The target was a HEPN domain-containing protein from Synechococcales: MQGQGFHAQACYLAAQAAEKALKALVVATGVTPPHSHSLERLMELLDRQGLNVEPLRELRLKALTRMSSQTRYPQGDEAPADLFDAHDSEPALETATSVVGLATALLAG

The starting binder was a nanobody (VHH): QVQLVESGGGLVQAGGTLKLSCAASGSSITFNLRAWYRQAPGKQRELVASILGRSGTNYADSVKGRFTISKDNAENTLYLRMNSLKPEDTAVYYCKAESLEGPRVNSYWGQGTQVTVSS

The predicted pose of the binder on its target:
């Protein structure tokens, strides 16, 4: 059982890191972030606050958002470890790294 | 080819007011962050004020209530109105802009304008 959740945990942590990064940007624009886990909704809020979000639109934010839900809640009778592999976790980490990097650079001023 | 040019600095007595301007030229790039920094002799450059997006302002504690950052997107100009100036505000003031260009944040800096506040 040890290690069988590695990819699911990586996807969850990637989604959570991206969500926190985008919420930090939302706060920095002077707006209270919503309780949403939707990375796309956070991106659209940033767009409404006047940020150029086109680099974020090029990322697979919908896929990463779904992984946050799918890694936390049962999907039928399969455990999360059985639903995810490297083909899921590697793009998730790449997407999250991109989101966190862009957010961190903008916040560092 | 983005160029930032500051203006509006000068010599002013303590308690006085100055308004700095920073004009951006050479491209129609949308800037996600606009900021003013300053550097006093012998000190590190420090953030004074910034705007993230349309109106997400942030100020250094030392200038809150005295300085106001604003911008005019139609003229692509950033402003810093400085009220109640103190000798401690003496520094070269720099304009900064950041844009998202593909996978990276690019930073642009002006050459600075001197502000000198006499006691």
């Amino acid at each position: 059982m040890q290690g069988q959740g590695f990819h699911a945990q990586a996807c969850y942590l990637a989604a959570q890191a991206a969500e926190k990064a985008l919420k930090a940007l939302v706060v920095a624009t002077g707006v209270t972030p919503p309780h949403s886990h939707s990375l796309e909704r956070l991106m659209e809020l940033l767009d409404r606050q006047g940020l150029n979000v086109e680099p974020l639109r090029e990322l697979r934010l919908k896929a990463l958002t779904r992984m946050s839900s799918q890694t936390r809640y049962p999907q039928g009778d399969e455990a999360p470890a059985d639903l995810f592999d490297a083909h899921d976790s590697e793009p998730a980490l790449e997407t999250a790294t991109s989101v966190v990097g862009l957010a961190t650079a903008l916040l560092a001023g | 080819q983005v160029q930032l040019v500051e203006s509006g600095g000068g010599l002013v007595q303590a308690g006085g007011t100055l308004k700095l301007s920073c004009a951006a030229s050479g491209s129609s790039i949308t800037f996600n962050l606009r900021a003013w920094y300053r550097q006093a002799p012998g000190k590190q450059r420090e953030l004074v004020a910034s705007i993230l997006g349309r109106s997400g302002t942030n100020y250094a504690d030392s200038v809150k209530g005295r300085f106001t950052i604003s911008k005019d997107n139609a003229e692509n100009t950033l402003y810093l109105r400085m009220n109640s100036l103190k000798p401690e505000d003496t520094a070269v003031y720099y304009c900064k802009a950041e844009s998202l260009e593909g996978p990276r944040v690019n930073s642009y800096w002006g050459q600075g304008t001197q502000v000198t506040v006499s006691s």

The site included the target's last helix, ending at Gly109, a stretch from Arg48 to Leu59, and a patch around Ala28 and Thr29. The nanobody met it mainly with its three binding loops, CDR1, CDR2 and CDR3. Residues are numbered sequentially along each chain, without an antibody numbering scheme.

All structures and binding effects here were computed, so experiments might show something different. Each round mutated the reference, the best design up to that point.

## Round 1: position 54

With arginine 54 to glutamine, in CDR2, the predicted interface was worse than that of the reference. Arginine had hydrogen-bonded to the backbone of target Arg48 and lain against target Gln49. The shorter glutamine lost both contacts, which probably explained the decline, and kept only a main-chain bond to Gln49.

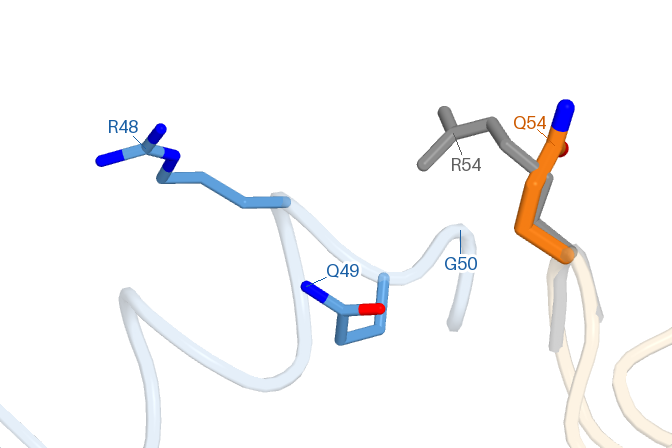
Arginine 54 to glutamine near target Arg48, Gln49 and Gly50, with the old side chain gray, the new one orange and the target blue. In every panel, a dashed line is a polar contact in that particular model; the discussion ignores those that don't recur across predictions.

## Round 2: positions 33 and 54

Binding of the variant with leucine 33 to glycine and arginine 54 to asparagine was computed to be far weaker. No reliable placement on the target emerged. Leucine, in CDR1, had touched target Gly109, and arginine had reached target Arg48 and Gln49. Both side chains shrank, but their effects could not be separated.

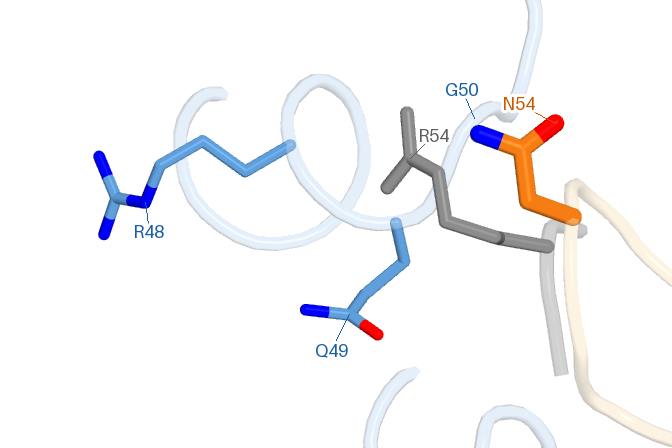
Arginine 54 to asparagine near target Arg48, Gln49 and Gly50.

## Round 3: positions 52 and 98

Leucine 52 to isoleucine with glutamate 98 to histidine was predicted to reduce affinity sharply. Leucine, in CDR2, had rested on target Ala28 and Thr29, and glutamate, in CDR3, on target Gly109. The variant's position was too uncertain for contacts to explain the loss.

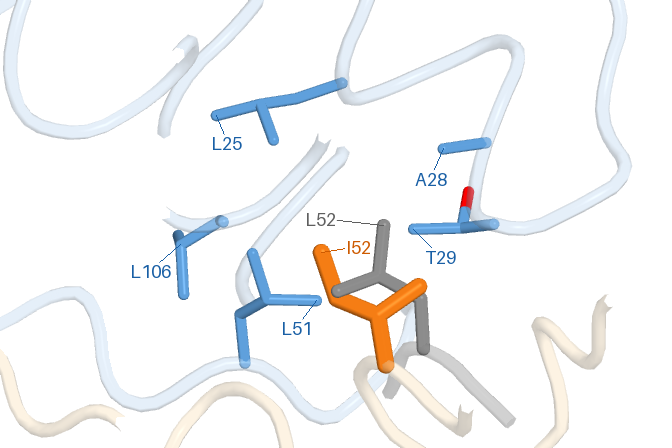
Leucine 52 to isoleucine among target Leu25, Ala28, Thr29, Leu51 and Leu106.

## Round 4: position 98

With glutamate 98 to lysine, the binder's modelled hold on the target was stronger. Glutamate had only leaned on target Gly109. Lysine hydrogen-bonded to the backbone of target Ala105 and Ala108 and lay along target Leu106, although binder Leu33 lost its contact with Gly109.

The C-terminal end of a helix exposes carbonyl oxygens and carries a partial negative charge, so it plausibly suited an amine better than a carboxylate. This variant became the reference.

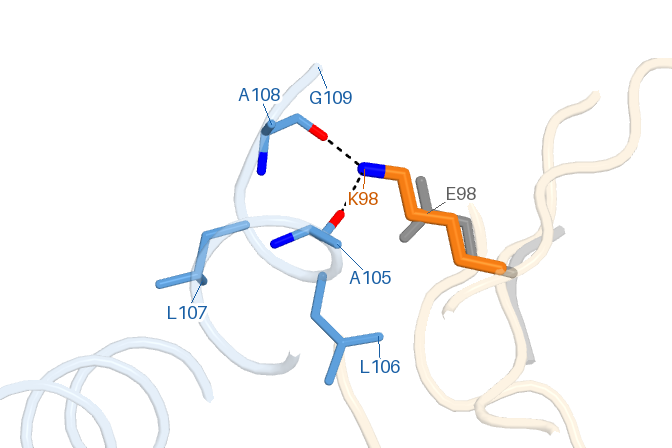
Glutamate 98 to lysine beside target Ala105, Leu106, Ala108 and Gly109.

## Round 5: positions 52 and 56

The variant with leucine 52 to proline and glycine 56 to asparagine was expected to bind far more weakly than the reference. It had no dependable docked structure. Leucine had contacted target Ala28, Thr29 and Leu51, while glycine had skimmed target residues 28 to 30. Adding proline and removing glycine both restrict a backbone, so either might have distorted CDR2.

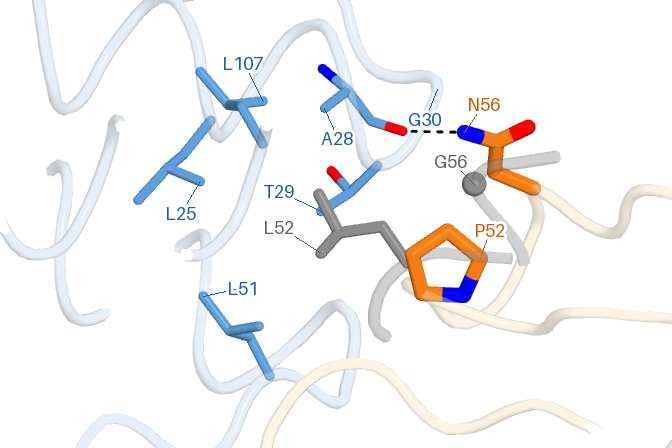
Leucine 52 to proline and glycine 56 to asparagine near target Ala28, Thr29, Gly30 and Leu51.

## Round 6: positions 33 and 52

Leucine 33 to tyrosine with leucine 52 to methionine gave a better predicted interface. Leu33 had only grazed target Leu106, whereas tyrosine settled against target Gly109. Methionine kept the contacts with target Ala28 and Thr29 and exchanged target Leu51 for Leu106 and Leu107. Binder Lys98 lost its bond to target Ala108.

An aromatic ring and a longer, flexible side chain may have covered the helix end more fully, though neither was tested alone. Both entered the reference.

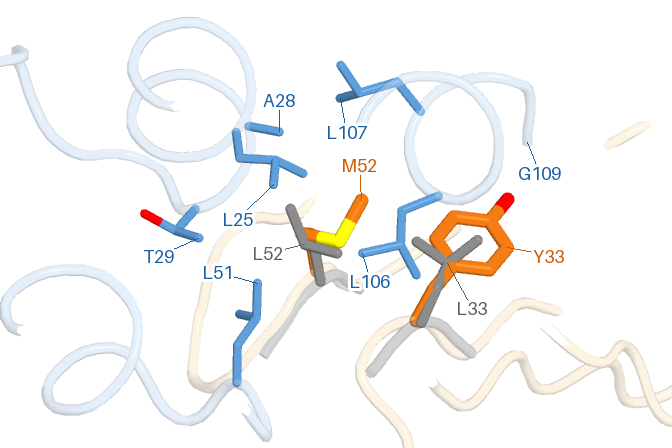
Leucine 33 to tyrosine and leucine 52 to methionine near target Ala28, Thr29, Leu106, Leu107 and Gly109.

## Round 7: positions 55 and 103

For serine 55 to glutamine with proline 103 to phenylalanine, computed binding was stronger. Serine had scarcely reached target Thr29, but glutamine formed a main-chain hydrogen bond with it. In CDR3, proline had merely brushed target Leu102, while phenylalanine spread across target Pro55, Leu59, Ser98 and Leu102.

Burying this largely nonpolar patch was a plausible source of the gain, although the pairing left the credit uncertain. Elsewhere, binder Leu100 gained target Asn52, binder Met52 lost target Leu107, and binder Val105 lost target Leu102. Both mutations were carried forward.

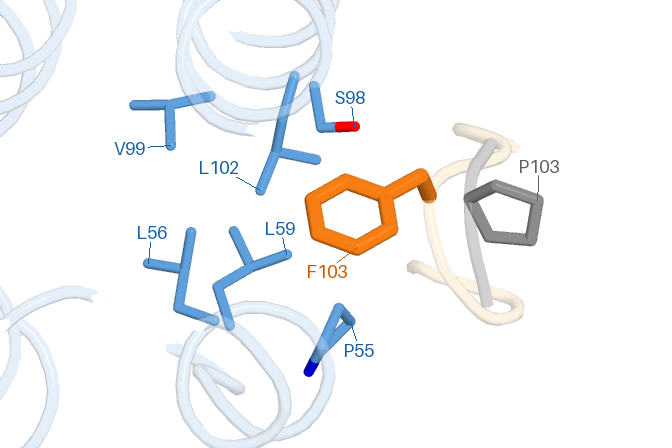
Proline 103 to phenylalanine beside target Pro55, Leu59, Ser98 and Leu102.

## Round 8: positions 98 and 100

Lysine 98 to arginine with leucine 100 to proline was predicted to lower affinity. Arginine kept the bonds that lysine now made to the backbone of target Ala105 and Gly109, but leaned on Gly109 instead of Leu106. Proline retained target Asn52 and Leu102 while losing leucine's contacts with target Pro55 and Leu106. Reduced nonpolar coverage was a likely cause.

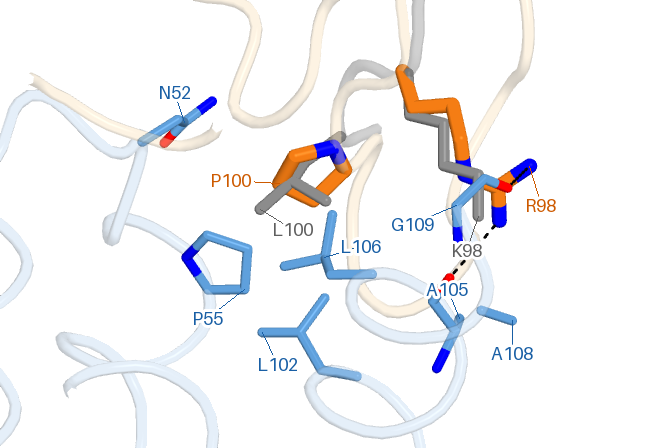
Lysine 98 to arginine and leucine 100 to proline near target Asn52, Pro55, Leu102, Ala105, Leu106 and Gly109.

## Round 9: positions 56 and 103

With glycine 56 to methionine and phenylalanine 103 to alanine, the modelled hold was far weaker. Methionine lay against target Ala28, Thr29 and Gly30, but glycine's main-chain bond to Thr29 disappeared, and binder Met52 lost target Leu51 and Leu106. Alanine hardly reached target Leu102, vacating the ring's patch. New contacts elsewhere evidently did not compensate.

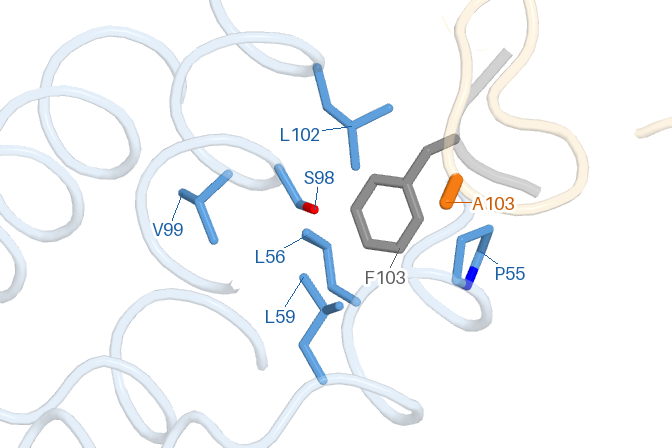
Phenylalanine 103 to alanine beside target Pro55, Leu59, Ser98 and Leu102.

## Round 10: positions 54 and 103

The variant with arginine 54 to asparagine and phenylalanine 103 to methionine was expected to bind about as well as the reference, which stayed in place. Asparagine matched arginine's contacts with target Gln49, and in this reference arginine no longer bonded to target Arg48. Methionine covered the same target residues as phenylalanine, suggesting that nonpolar bulk mattered more than aromaticity. Binder Gln55 switched its hydrogen bond from target Thr29 to Gln49.

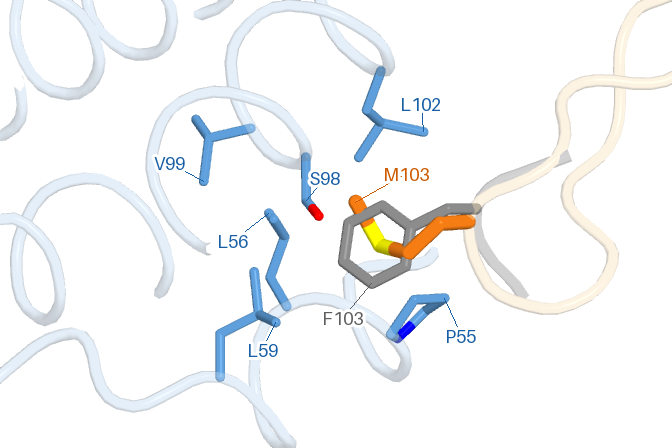
Phenylalanine 103 to methionine beside target Pro55, Leu59, Ser98 and Leu102.

## Round 11: position 30

For threonine 30 to glycine, the predicted interface was worse. Threonine, in CDR1, had rested on target Asn52, and glycine made no lasting contact. Binder Met52 and Gln55 also lost target Thr29, hinting that threonine had helped seat the neighbouring loop.

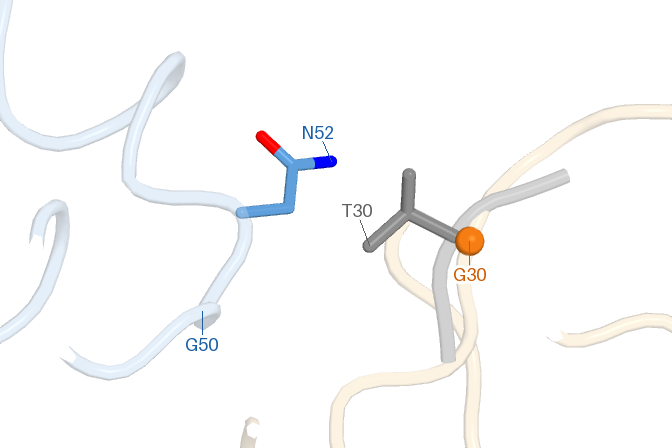
Threonine 30 to glycine near target Gly50 and Asn52.

## Round 12: positions 32 and 56

Binding with asparagine 32 to isoleucine and glycine 56 to serine was computed to be far weaker. Asparagine had touched target Leu51, Asn52 and Leu106 and hydrogen-bonded to the Asn52 backbone. Isoleucine, with no polar group, kept only Leu106.

Serine traded glycine's main-chain bond to target Thr29 for bonds to the backbone of target Ala28 and Gly30. Binder Thr30, Tyr33 and Met52 each lost a contact too, suggesting a wider disturbance that either mutation could have caused.

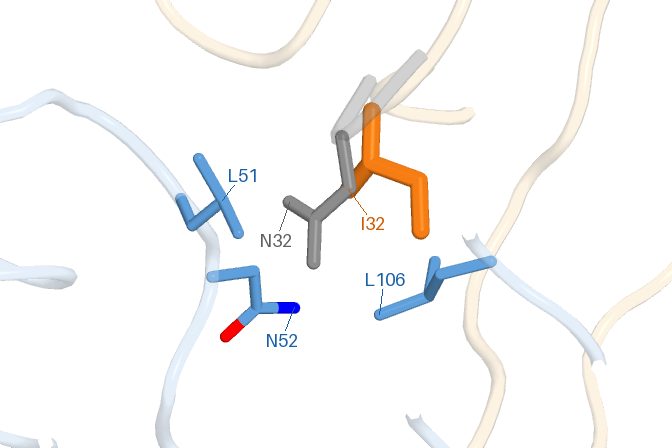
Asparagine 32 to isoleucine near target Leu51, Asn52 and Leu106.

## Round 13: position 53

Glycine 53 to arginine was predicted to cut affinity severely, and no trustworthy complex emerged. Glycine, in CDR2, had sat just within reach of target Thr29, Gln49 and Leu51. There may have been no room for a long side chain, or the loop may have needed glycine's backbone freedom.

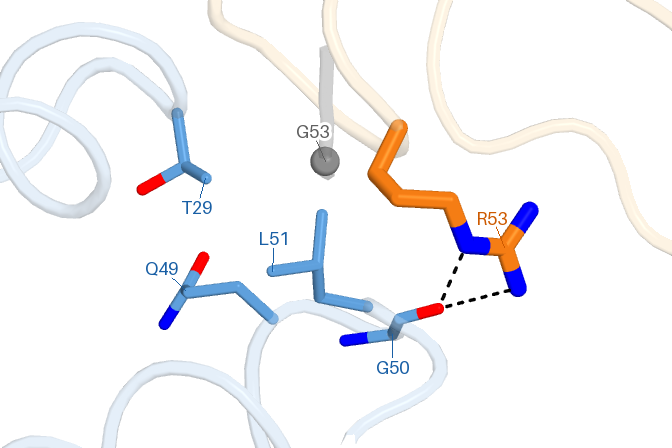
Glycine 53 to arginine near target Thr29, Gln49, Gly50 and Leu51.

## Round 14: position 53

With glycine 53 to histidine, the modelled hold was far weaker, and the binder's placement was again uncertain. A mostly neutral ring fared as poorly as arginine beside target Thr29, Gln49 and Leu51, pointing to size or backbone shape rather than charge.

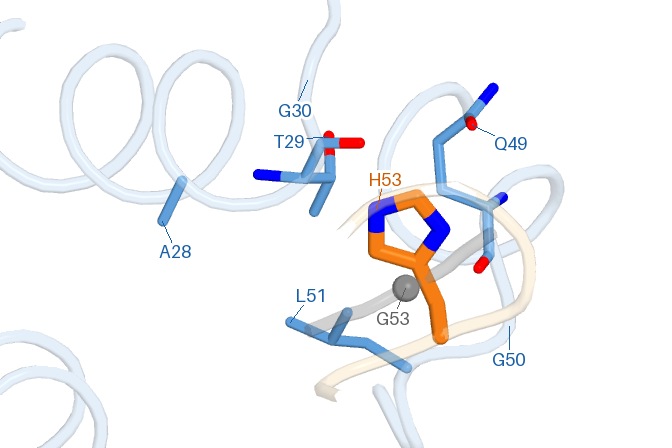
Glycine 53 to histidine near target Thr29, Gln49, Gly50 and Leu51.

## Round 15: positions 30 and 103

The variant with threonine 30 to leucine and phenylalanine 103 to aspartate was expected to bind more weakly. Leucine preserved the contact with target Asn52. Aspartate only grazed target Leu102 and gave up the rest of the patch. Short and charged, it suited that greasy surface poorly and was the likelier cause.

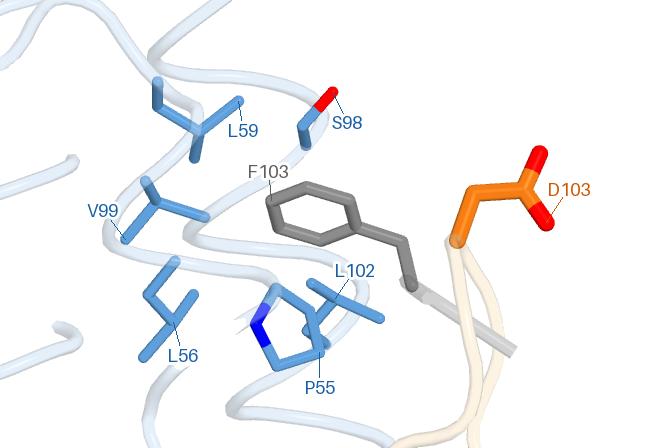
Phenylalanine 103 to aspartate beside target Pro55, Leu59, Ser98 and Leu102.

## Round 16: positions 32 and 52

Asparagine 32 to lysine with methionine 52 to phenylalanine gave a far worse predicted interface, with no reliable binding arrangement. Both original residues had touched target Leu51 and Leu106. Larger replacements might have crowded this shared space, but no contacts were available to confirm it.

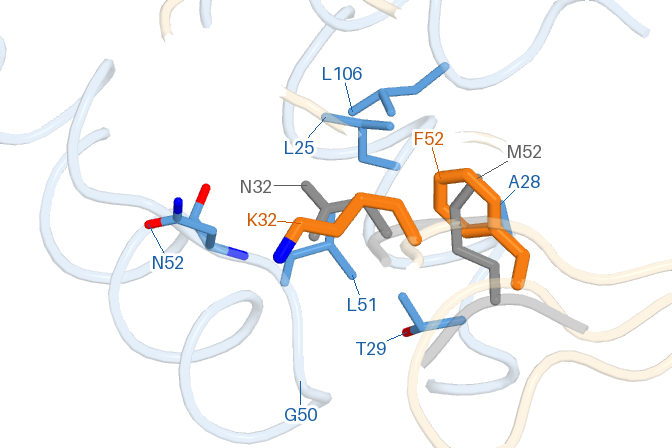
Asparagine 32 to lysine and methionine 52 to phenylalanine near target Ala28, Thr29, Leu51, Asn52 and Leu106.

## Round 17: position 100

For leucine 100 to arginine, computed binding was far weaker, and the binder could not be placed with confidence. Leucine had nestled among target Asn52, Pro55, Leu102 and Leu106. A long, charged side chain was probably costly to bury in these mostly nonpolar surroundings.

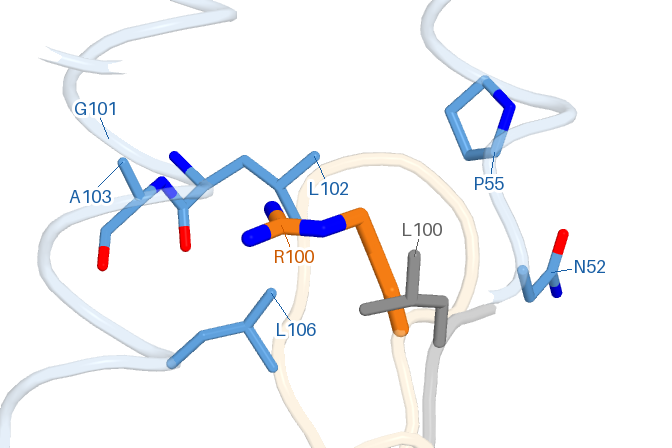
Leucine 100 to arginine, laid onto the reference's pose, near target Asn52, Pro55, Leu102 and Leu106.

## Round 18: positions 54 and 103

Arginine 54 to isoleucine with phenylalanine 103 to glycine was predicted to reduce affinity. Isoleucine kept the contacts with target Gln49 and added target Gly50. Glycine only skimmed target Pro55 and Leu102. As with alanine and aspartate, the uncovered patch was a likely explanation, though not an isolated one.

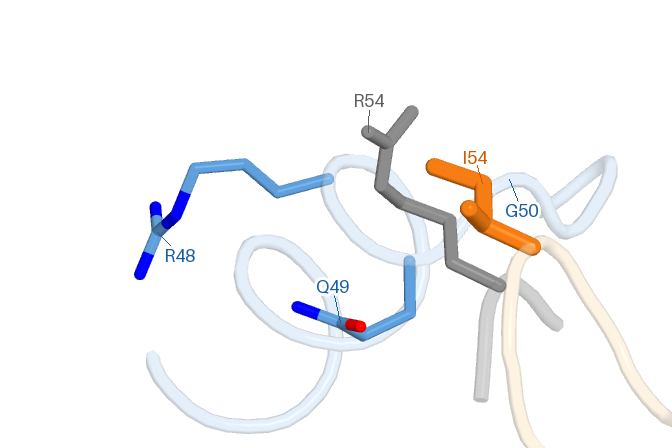
Arginine 54 to isoleucine near target Arg48, Gln49 and Gly50.

## What the predictions favored

The best design was the reference from round 7, which combined Tyr33, Met52, Gln55, Lys98 and Phe103. It was predicted to bind far better than the starting nanobody, with a confidently modelled interface.

Its sequence was: QVQLVESGGGLVQAGGTLKLSCAASGSSITFNYRAWYRQAPGKQRELVASIMGRQGTNYADSVKGRFTISKDNAENTLYLRMNSLKPEDTAVYYCKAKSLEGFRVNSYWGQGTQVTVSS

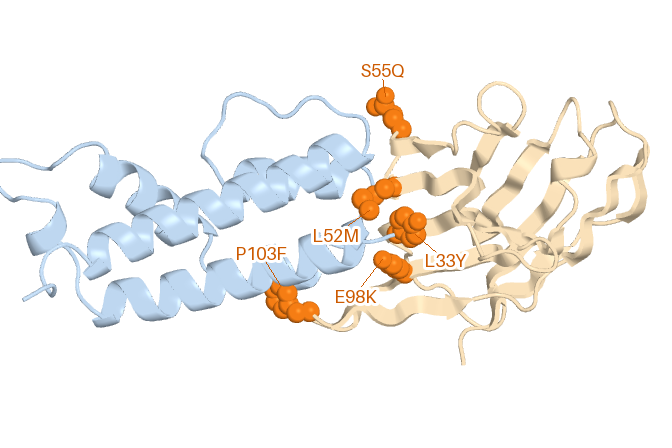
The final complex, with the target pale blue, the binder pale orange and the side chains that differ from the start as orange spheres.

The predictions favored nonpolar coverage of the surface around target Pro55, Leu102 and Leu106, with leucine at binder position 100 and phenylalanine or methionine at 103, supported by binder Val105. At the target's helix end they favored backbone hydrogen bonds from binder Lys98 and Lys96, with binder Tyr33 alongside.

Around target Asn52, they favored keeping binder Thr30 and the small, polar Asn32. Near target Ala28 and Thr29, the preferred CDR2 had flexible Met52, Gln55, and glycines at 53 and 56. Binder position 54 appeared more tolerant once its bond to target Arg48 had gone.

The choices to avoid were bulky residues at binder position 53, arginine at 100, and glutamate at 98 or glycine at 30, each shown by a single mutation. Paired mutations also argued, less firmly, against small or acidic residues at 103, proline at 52 or 100, and replacing Asn32 or Gly56.